Target, a winged helix-turn-helix domain-containing protein: MSNCETKVLSALKKGMRVTRKTAIQRGWCENLTATISDLRSKGYPIDTVTAKLPEGGSYTRYRLNQAAAS

Starting minibinder, 85 residues: MKRLSKKLRKKIIKKIIKIIKKELPEISDEMIDNYEEDYTAIAQAMEVGPEGAPLIAAIASGGTEDELKIIKTFMKYYLKELLKL

Here is the predicted structure of the unmutated complex.
Amino acid sequence: MSNCETKVLSALKKGMRVTRKTAIQRGWCENLTATISDLRSKGYPIDTVTAKLPEGGSYTRYRLNQAAAS
Amino acid sequence: MKRLSKKLRKKIIKKIIKIIKKELPEISDEMIDNYEEDYTAIAQAMEVGPEGAPLIAAIASGGTEDELKIIKTFMKYYLKELLKL
Repeated sequence: MSNCETKVLSALKKGMRVTRKTAIQRGWCENLTATISDLRSKGYPIDTVTAKLPEGGSYTRYRLNQAAAS
Repeated sequence: MKRLSKKLRKKIIKKIIKIIKKELPEISDEMIDNYEEDYTAIAQAMEVGPEGAPLIAAIASGGTEDELKIIKTFMKYYLKELLKL
């Protein structure tokens, strides 16, 4: 598992908010979408939470669905 | 539709982050600061009134106890600021 994937997974397990801006600001990853795709392919149950912003664009974050982990 | 300028919104959010850190000392400063994007989204949702409720629900979805404390405290103080306007 890459250093980026390790940091993203650790944050998800802690229940921290994981967004593209957070990943860049903390120096984890520049391409969070690819990182999430790789984690999903390894079996991690990661949900995408998205909603439209009133000023335009989208609010997007990821969360680990620990209730669905088996 | 009345919305705050981005400059005023940022000023209010920065003030409220300091209040949250004081009110919730059991929650690390790192976790509280991690919500910067969430605070902006919550602020926009509250500024538009009832039509912002689904966005607030999305932001709060799947939240832990600590996450919900942060969100509720932010909304409490942001509402107070909106009522001054």

The site on the target ran from the Gly15–Arg17 loop and neighbouring helix, across a strand bearing Tyr59, Arg61 and Arg63, to the Pro54–Glu55 loop. The binder met this largely basic surface mainly with its second and third helices. All structures and binding changes here were computed, and none was confirmed by measurement. Every substitution was in the binder.

## Design 1: positions 61 and 62

Tryptophan in place of Ser61 and aspartate in place of Gly62 appeared neutral for predicted binding, and the starting design stayed. Asp62 formed salt bridges with target Arg17, Arg61 and Arg63, but Trp61 lost serine's hydrogen bonds to Arg61, and the second helix lost contacts with Arg17. Gains and losses may have cancelled.

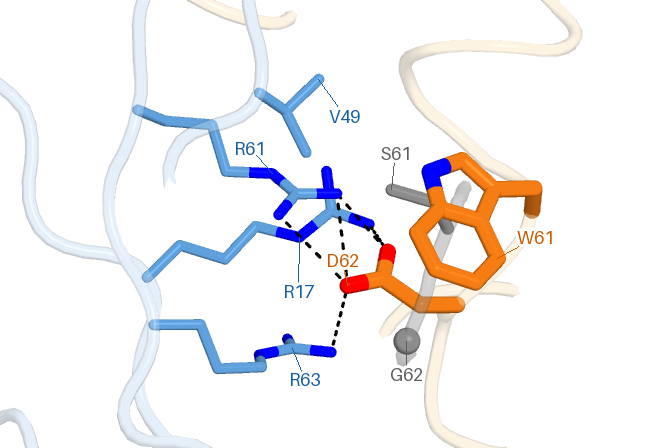
Trp61 and Asp62 near target Arg17, Arg61 and Arg63, with old side chains gray, new ones orange and target residues blue. In every panel, a dashed line is a polar contact in that particular model; the text follows the consensus of the predictions, so the two can differ.

## Design 2: position 59

According to the prediction, lysine in place of Ile59 made the binder worse at holding the target. Isoleucine had rested against target Tyr59, its backbone hydrogen-bonding to Arg17 and Arg61. No reliable pose emerged, but a positive charge between two arginines was a plausible cause.

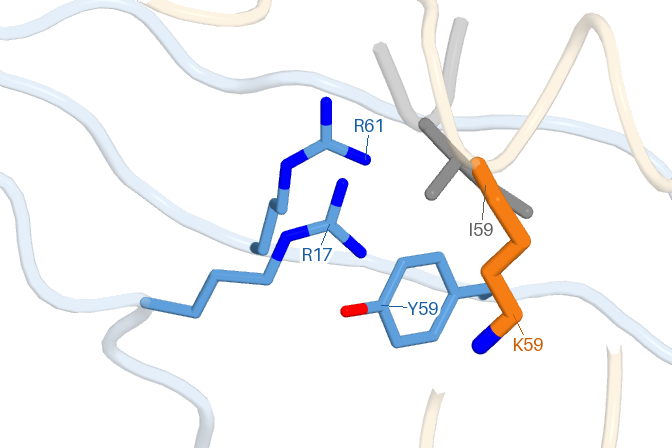
Lysine at binder position 59, with target Arg17, Tyr59 and Arg61.

## Design 3: positions 55 and 58

With valine in place of both Leu55 and Ala58, predicted affinity was about the same, and neither was kept. Val58 reached target Ala51, while the shorter Val55 gave up leucine's contact with Pro54, perhaps an even trade.

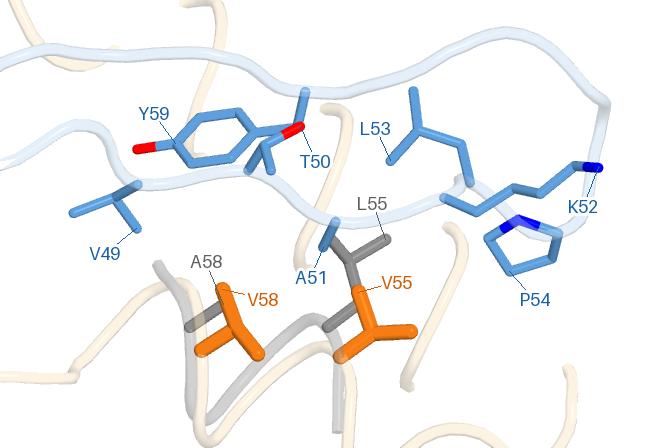
Binder Val55 and Val58, with target Ala51, Lys52 and Pro54.

## Design 4: positions 35, 58 and 67

When phenylalanine was introduced in place of Tyr35, isoleucine in place of Ala58 and asparagine in place of Glu67, the modelled complex was tighter. Phe35 still lay against target Arg17, without tyrosine's hydrogen bond, and Ile58 met Ala51. Asn67 exchanged a salt bridge to Arg17 for a hydrogen bond to the Gly15 backbone. All three were carried forward, their separate contributions unknown.

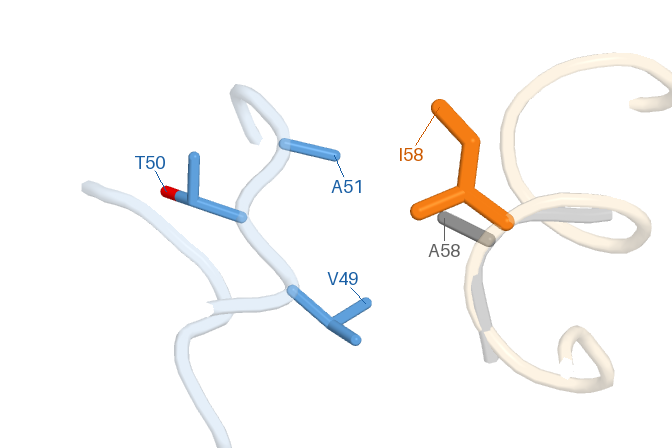
Isoleucine at binder position 58, with target Val49, Thr50 and Ala51.

## Design 5: position 4

Tryptophan in place of Leu4 produced much weaker predicted binding than the best design so far. Leucine had only grazed target Glu55, and the variant had no dependable pose, so the contacts did not explain the loss.

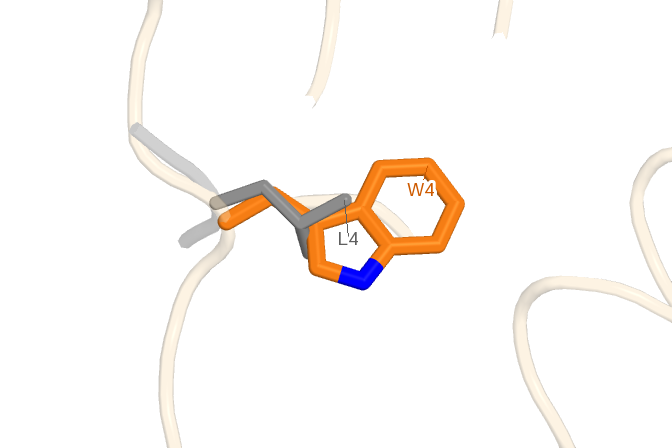
Tryptophan at binder position 4, overlaid on the earlier design's pose.

## Design 6: positions 34, 35 and 44

With aspartate in place of Asn34, methionine in place of Phe35 and alanine in place of Gln44, the predicted interaction was greatly weakened. The original residues had gripped both ends of the site, at target Met16–Arg17 and Pro54–Glu55. The variant could not be placed confidently, nor any one substitution blamed.

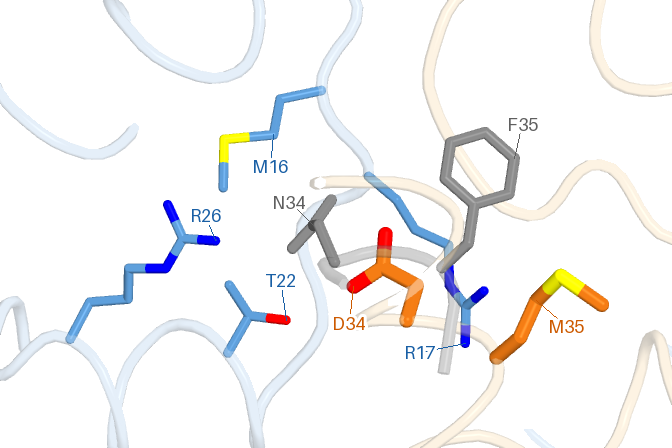
Binder Asp34 and Met35, with target Met16, Arg17, Thr22 and Arg26.

## Design 7: position 59

In the modelling, arginine in place of Ile59 appeared to compromise binding severely. As with lysine, the pose was uncertain, and a long cation probably suited neither target Tyr59 nor the flanking Arg17 and Arg61.

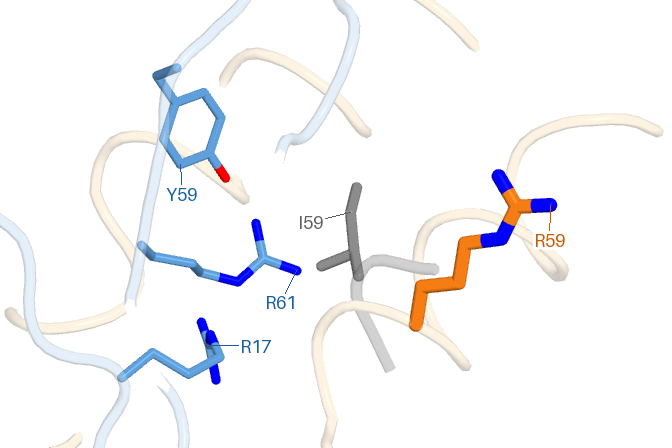
Arginine at binder position 59, with target Arg17, Tyr59 and Arg61.

## Design 8: position 34

Threonine in place of Asn34 was predicted to make the binder better at holding the target, and was kept. Like asparagine, it lay against target Met16 and Arg17. Binder Met31 now touched Gly15 and Met16, and Asn67 hydrogen-bonded to Arg17, suggesting that the compact threonine let this loop sit closer.

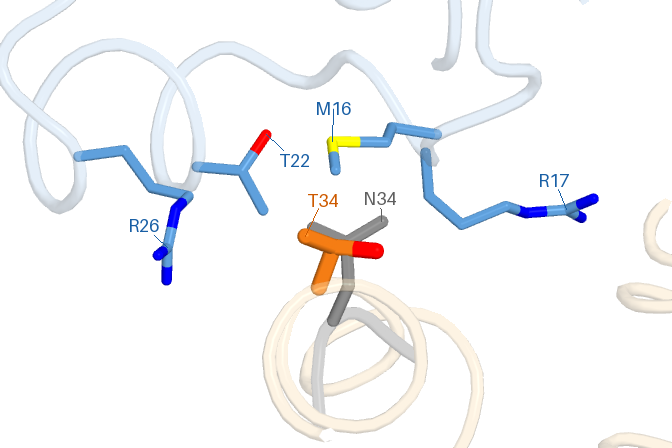
Threonine at binder position 34, with target Met16, Arg17 and Thr22.

## Design 9: position 3

With leucine in place of Arg3, predicted affinity was higher than for the best design so far. Arginine had made no lasting contact, whereas leucine settled against target Pro54 and Glu55, probably helped by proline's nonpolar ring. Binder Lys6 also reached Glu55, and the like-charged Glu47 no longer sat close to it. Leu3 was carried forward.

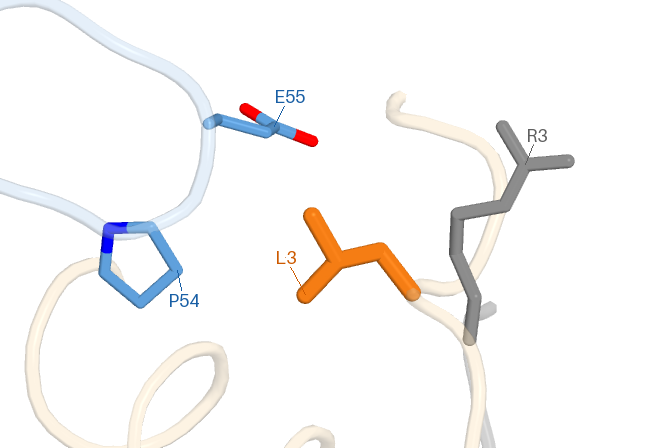
Leucine at binder position 3, with target Pro54 and Glu55.

## Design 10: positions 35, 38 and 41

When tyrosine was put in place of Phe35, glutamine in place of Asp38 and isoleucine in place of Ala41, the computed complex was far weaker, with no trustworthy pose. Glutamine could not reproduce aspartate's salt bridge to target Arg17, and isoleucine may have crowded Tyr59, though neither effect was isolated.

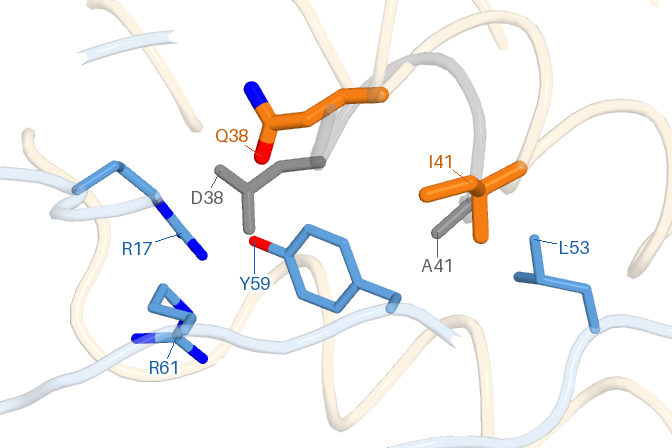
Binder Gln38 and Ile41, with target Arg17, Tyr59 and Arg61.

## Design 11: position 35

Leucine in place of Phe35 produced much weaker modelled binding. It still touched target Arg17, but binder Asn67 lost its hydrogen bonds to Gly15 and Arg17, and Met31 left Gly15. A flat aromatic ring may have supported the arginine and its loop better than a branched chain.

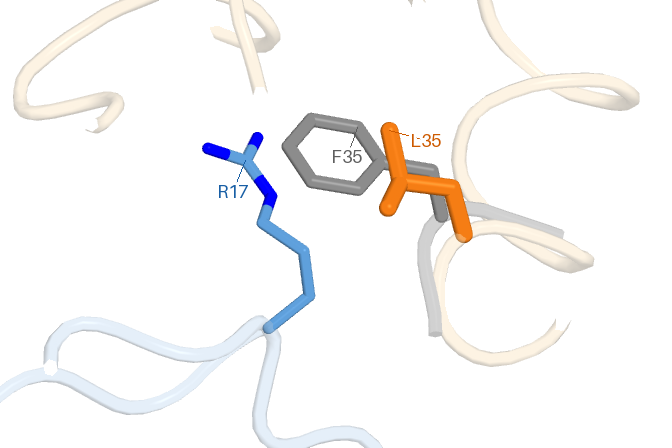
Leucine at binder position 35, with target Arg17.

## Design 12: positions 3, 38 and 59

With phenylalanine in place of Leu3, histidine in place of Asp38 and valine in place of Ile59, the predicted interaction was sharply weakened. Phe3 and Val59 retained their predecessors' contacts. His38 kept the hydrogen bond to target Tyr59 but not the salt bridge to Arg17, making it the likeliest cause. Binder Lys6 and Met31 also lost contacts.

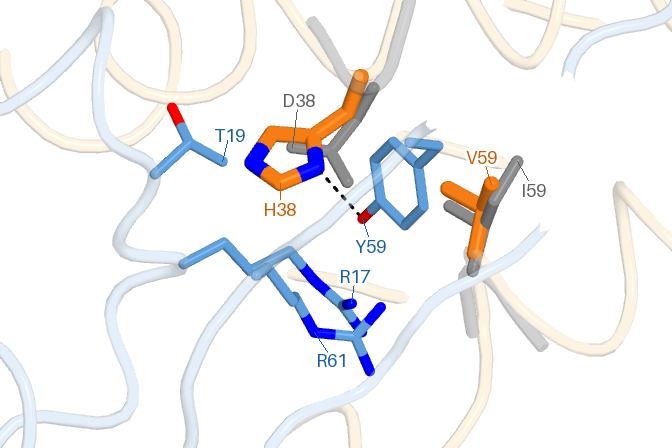
Binder His38 and Val59, with target Arg17, Tyr59 and Arg61.

## Design 13: positions 30, 36 and 37

In the prediction, phenylalanine in place of Glu30, methionine in place of Glu36 and arginine in place of Glu37 appeared to compromise binding badly. Glu30 had touched target Met16, Glu36 had brushed Gln25, and Glu37 had hydrogen-bonded to Thr19 beside Lys21. No firm pose resulted, but stripping three acids and adding a cation plausibly disfavored this basic surface.

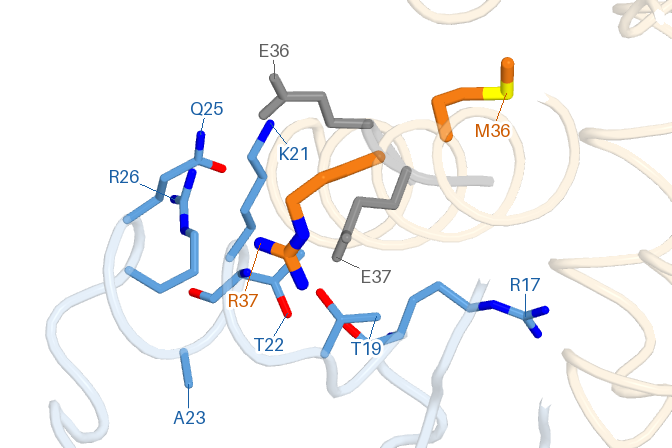
Binder Met36 and Arg37, overlaid on the earlier design's pose, with target Thr19, Lys21 and Gln25.

## Design 14: position 44

According to the prediction, methionine in place of Gln44 left the binder far worse at holding the target. Glutamine had lain along target Pro54 and Glu55, hydrogen-bonding to the Glu55 backbone. The pose became uncertain, perhaps because methionine offered similar length without the amide.

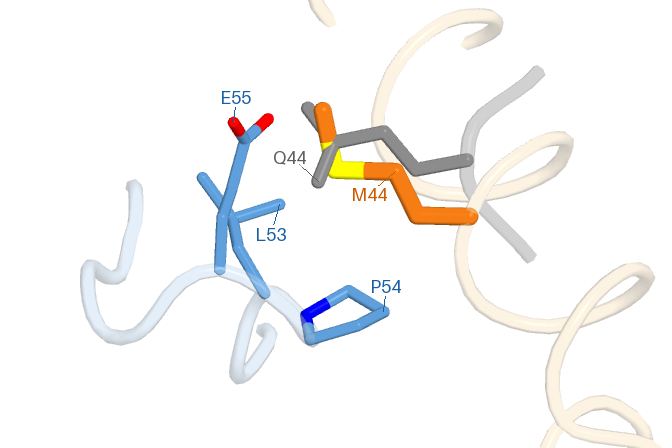
Methionine at binder position 44, with target Leu53, Pro54 and Glu55.

## Design 15: positions 35, 44 and 63

With valine in place of Phe35, methionine in place of Gln44 and serine in place of Gly63, predicted affinity was much lower and the pose unresolved. Phe35 had supported target Arg17, which Gly63 had only skimmed. Met44 had already been damaging alone, so little could be learned about the other two.

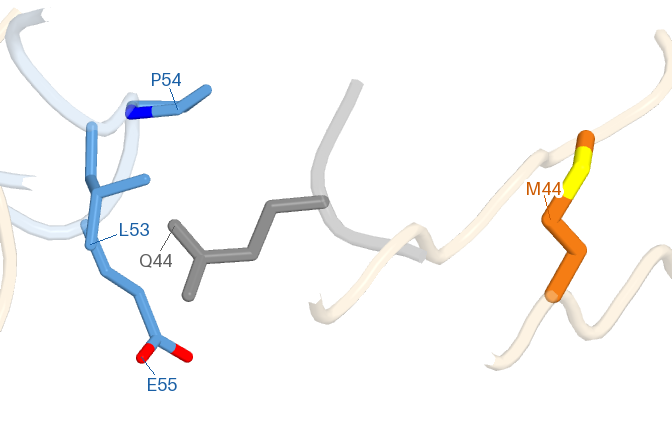
Methionine at binder position 44, overlaid on the earlier design's pose, with target Pro54 and Glu55.

## Design 16: positions 39 and 59

When phenylalanine was introduced in place of Tyr39 and valine in place of Ile59, the modelled complex was tighter, and both were kept. Neither residue at position 39 steadily touched the target, and valine made the same contacts as isoleucine with target Arg17, Tyr59 and Arg61. The contacts did not readily explain the gain.

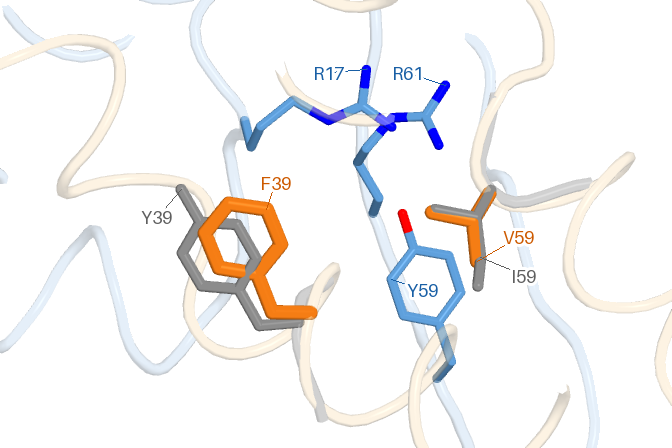
Binder Phe39 and Val59, with target Arg17, Tyr59 and Arg61.

## Design 17: position 9

Methionine in place of Arg9 produced weaker predicted binding than the best design so far. The salt bridge to target Glu55 vanished, binder Leu3 and Lys6 lost contacts with that loop, and Glu47 again sat near Glu55. Arginine's charge seemed to secure this end of the site.

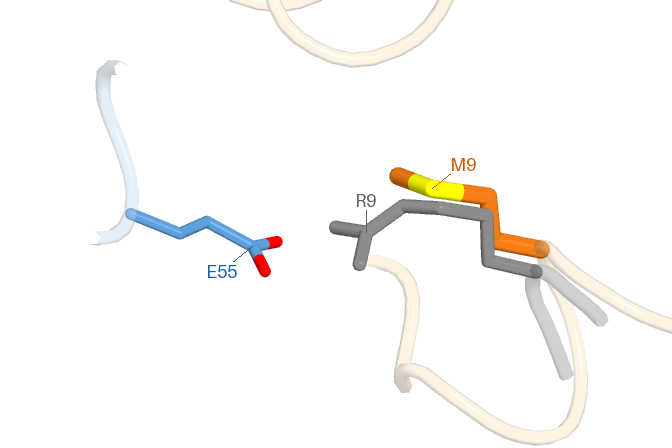
Methionine at binder position 9, with target Glu55.

## Design 18: positions 44 and 59

With alanine in place of Gln44 and isoleucine in place of Val59, the computed interaction was weakened. Ile59 matched valine's contacts, while Ala44 touched target Pro54 but lost the hydrogen bond to Glu55. That loss fitted the methionine result, although the return to isoleucine may have contributed.

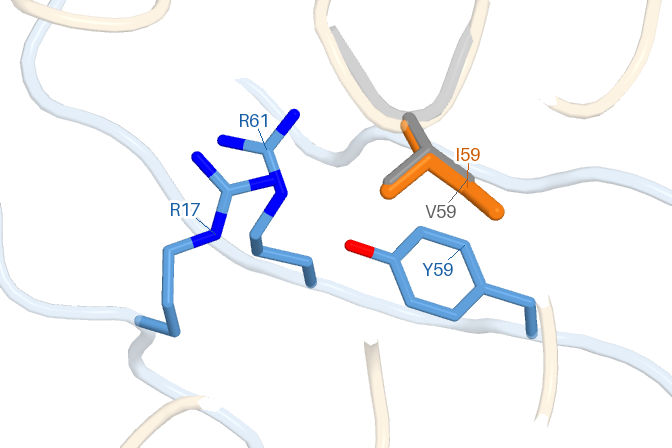
Isoleucine at binder position 59, with target Arg17, Tyr59 and Arg61.

## Design 19: position 67

In the modelling, aspartate in place of Asn67 appeared to compromise binding. It gained a salt bridge to target Arg17 but lost the hydrogen bond to the Gly15 backbone, and binder Met31 and Thr34 lost contacts with the same loop. Asparagine's amide, which can donate a hydrogen bond, probably mattered more than added charge.

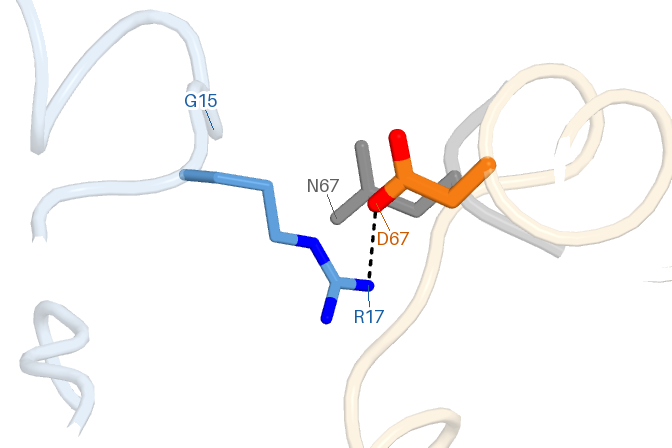
Aspartate at binder position 67, with target Gly15 and Arg17.

## What the target wanted

Design 16 was the best overall, with a confidently modelled interface and far better predicted binding than the start. It carried Leu3, Thr34, Phe35, Phe39, Ile58, Val59 and Asn67.

Final sequence: MKLLSKKLRKKIIKKIIKIIKKELPEISDEMIDTFEEDFTAIAQAMEVGPEGAPLIAIVASGGTEDNLKIIKTFMKYYLKELLKL

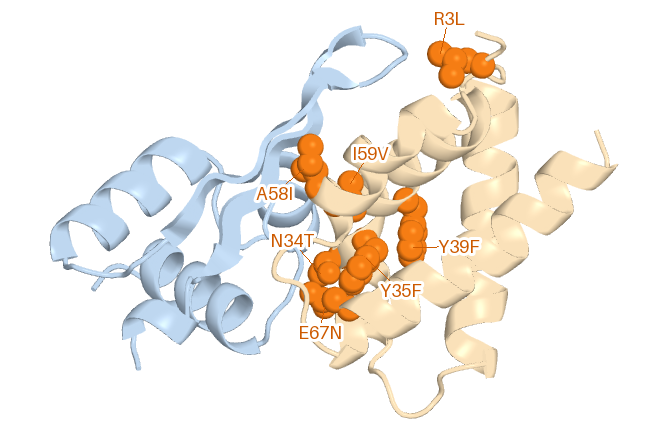
The final complex, with the target pale blue, the binder pale orange and side chains that differ from the start as orange spheres.

The predictions favored a binder that held both target loops. Around target Gly15–Arg17, they favored a compact threonine at binder position 34, an aromatic ring at 35 and a neutral amide at 67. The acids at 37 and 38 also seemed worth keeping, although they were only changed alongside other residues. At target Pro54–Glu55, the preference was for leucine at 3, a positive charge at 9 and glutamine's hydrogen bond at 44. Between the loops, branched nonpolar residues at 58 and 59 covered target Ala51 and Tyr59.

The predictions argued against a positive charge at binder position 59, tryptophan at 4, leucine at 35, and methionine at 9 or 44. Extra acids at 62 or 67 brought no predicted gain despite the basic site, as their new salt bridges came with lost contacts around target Arg17.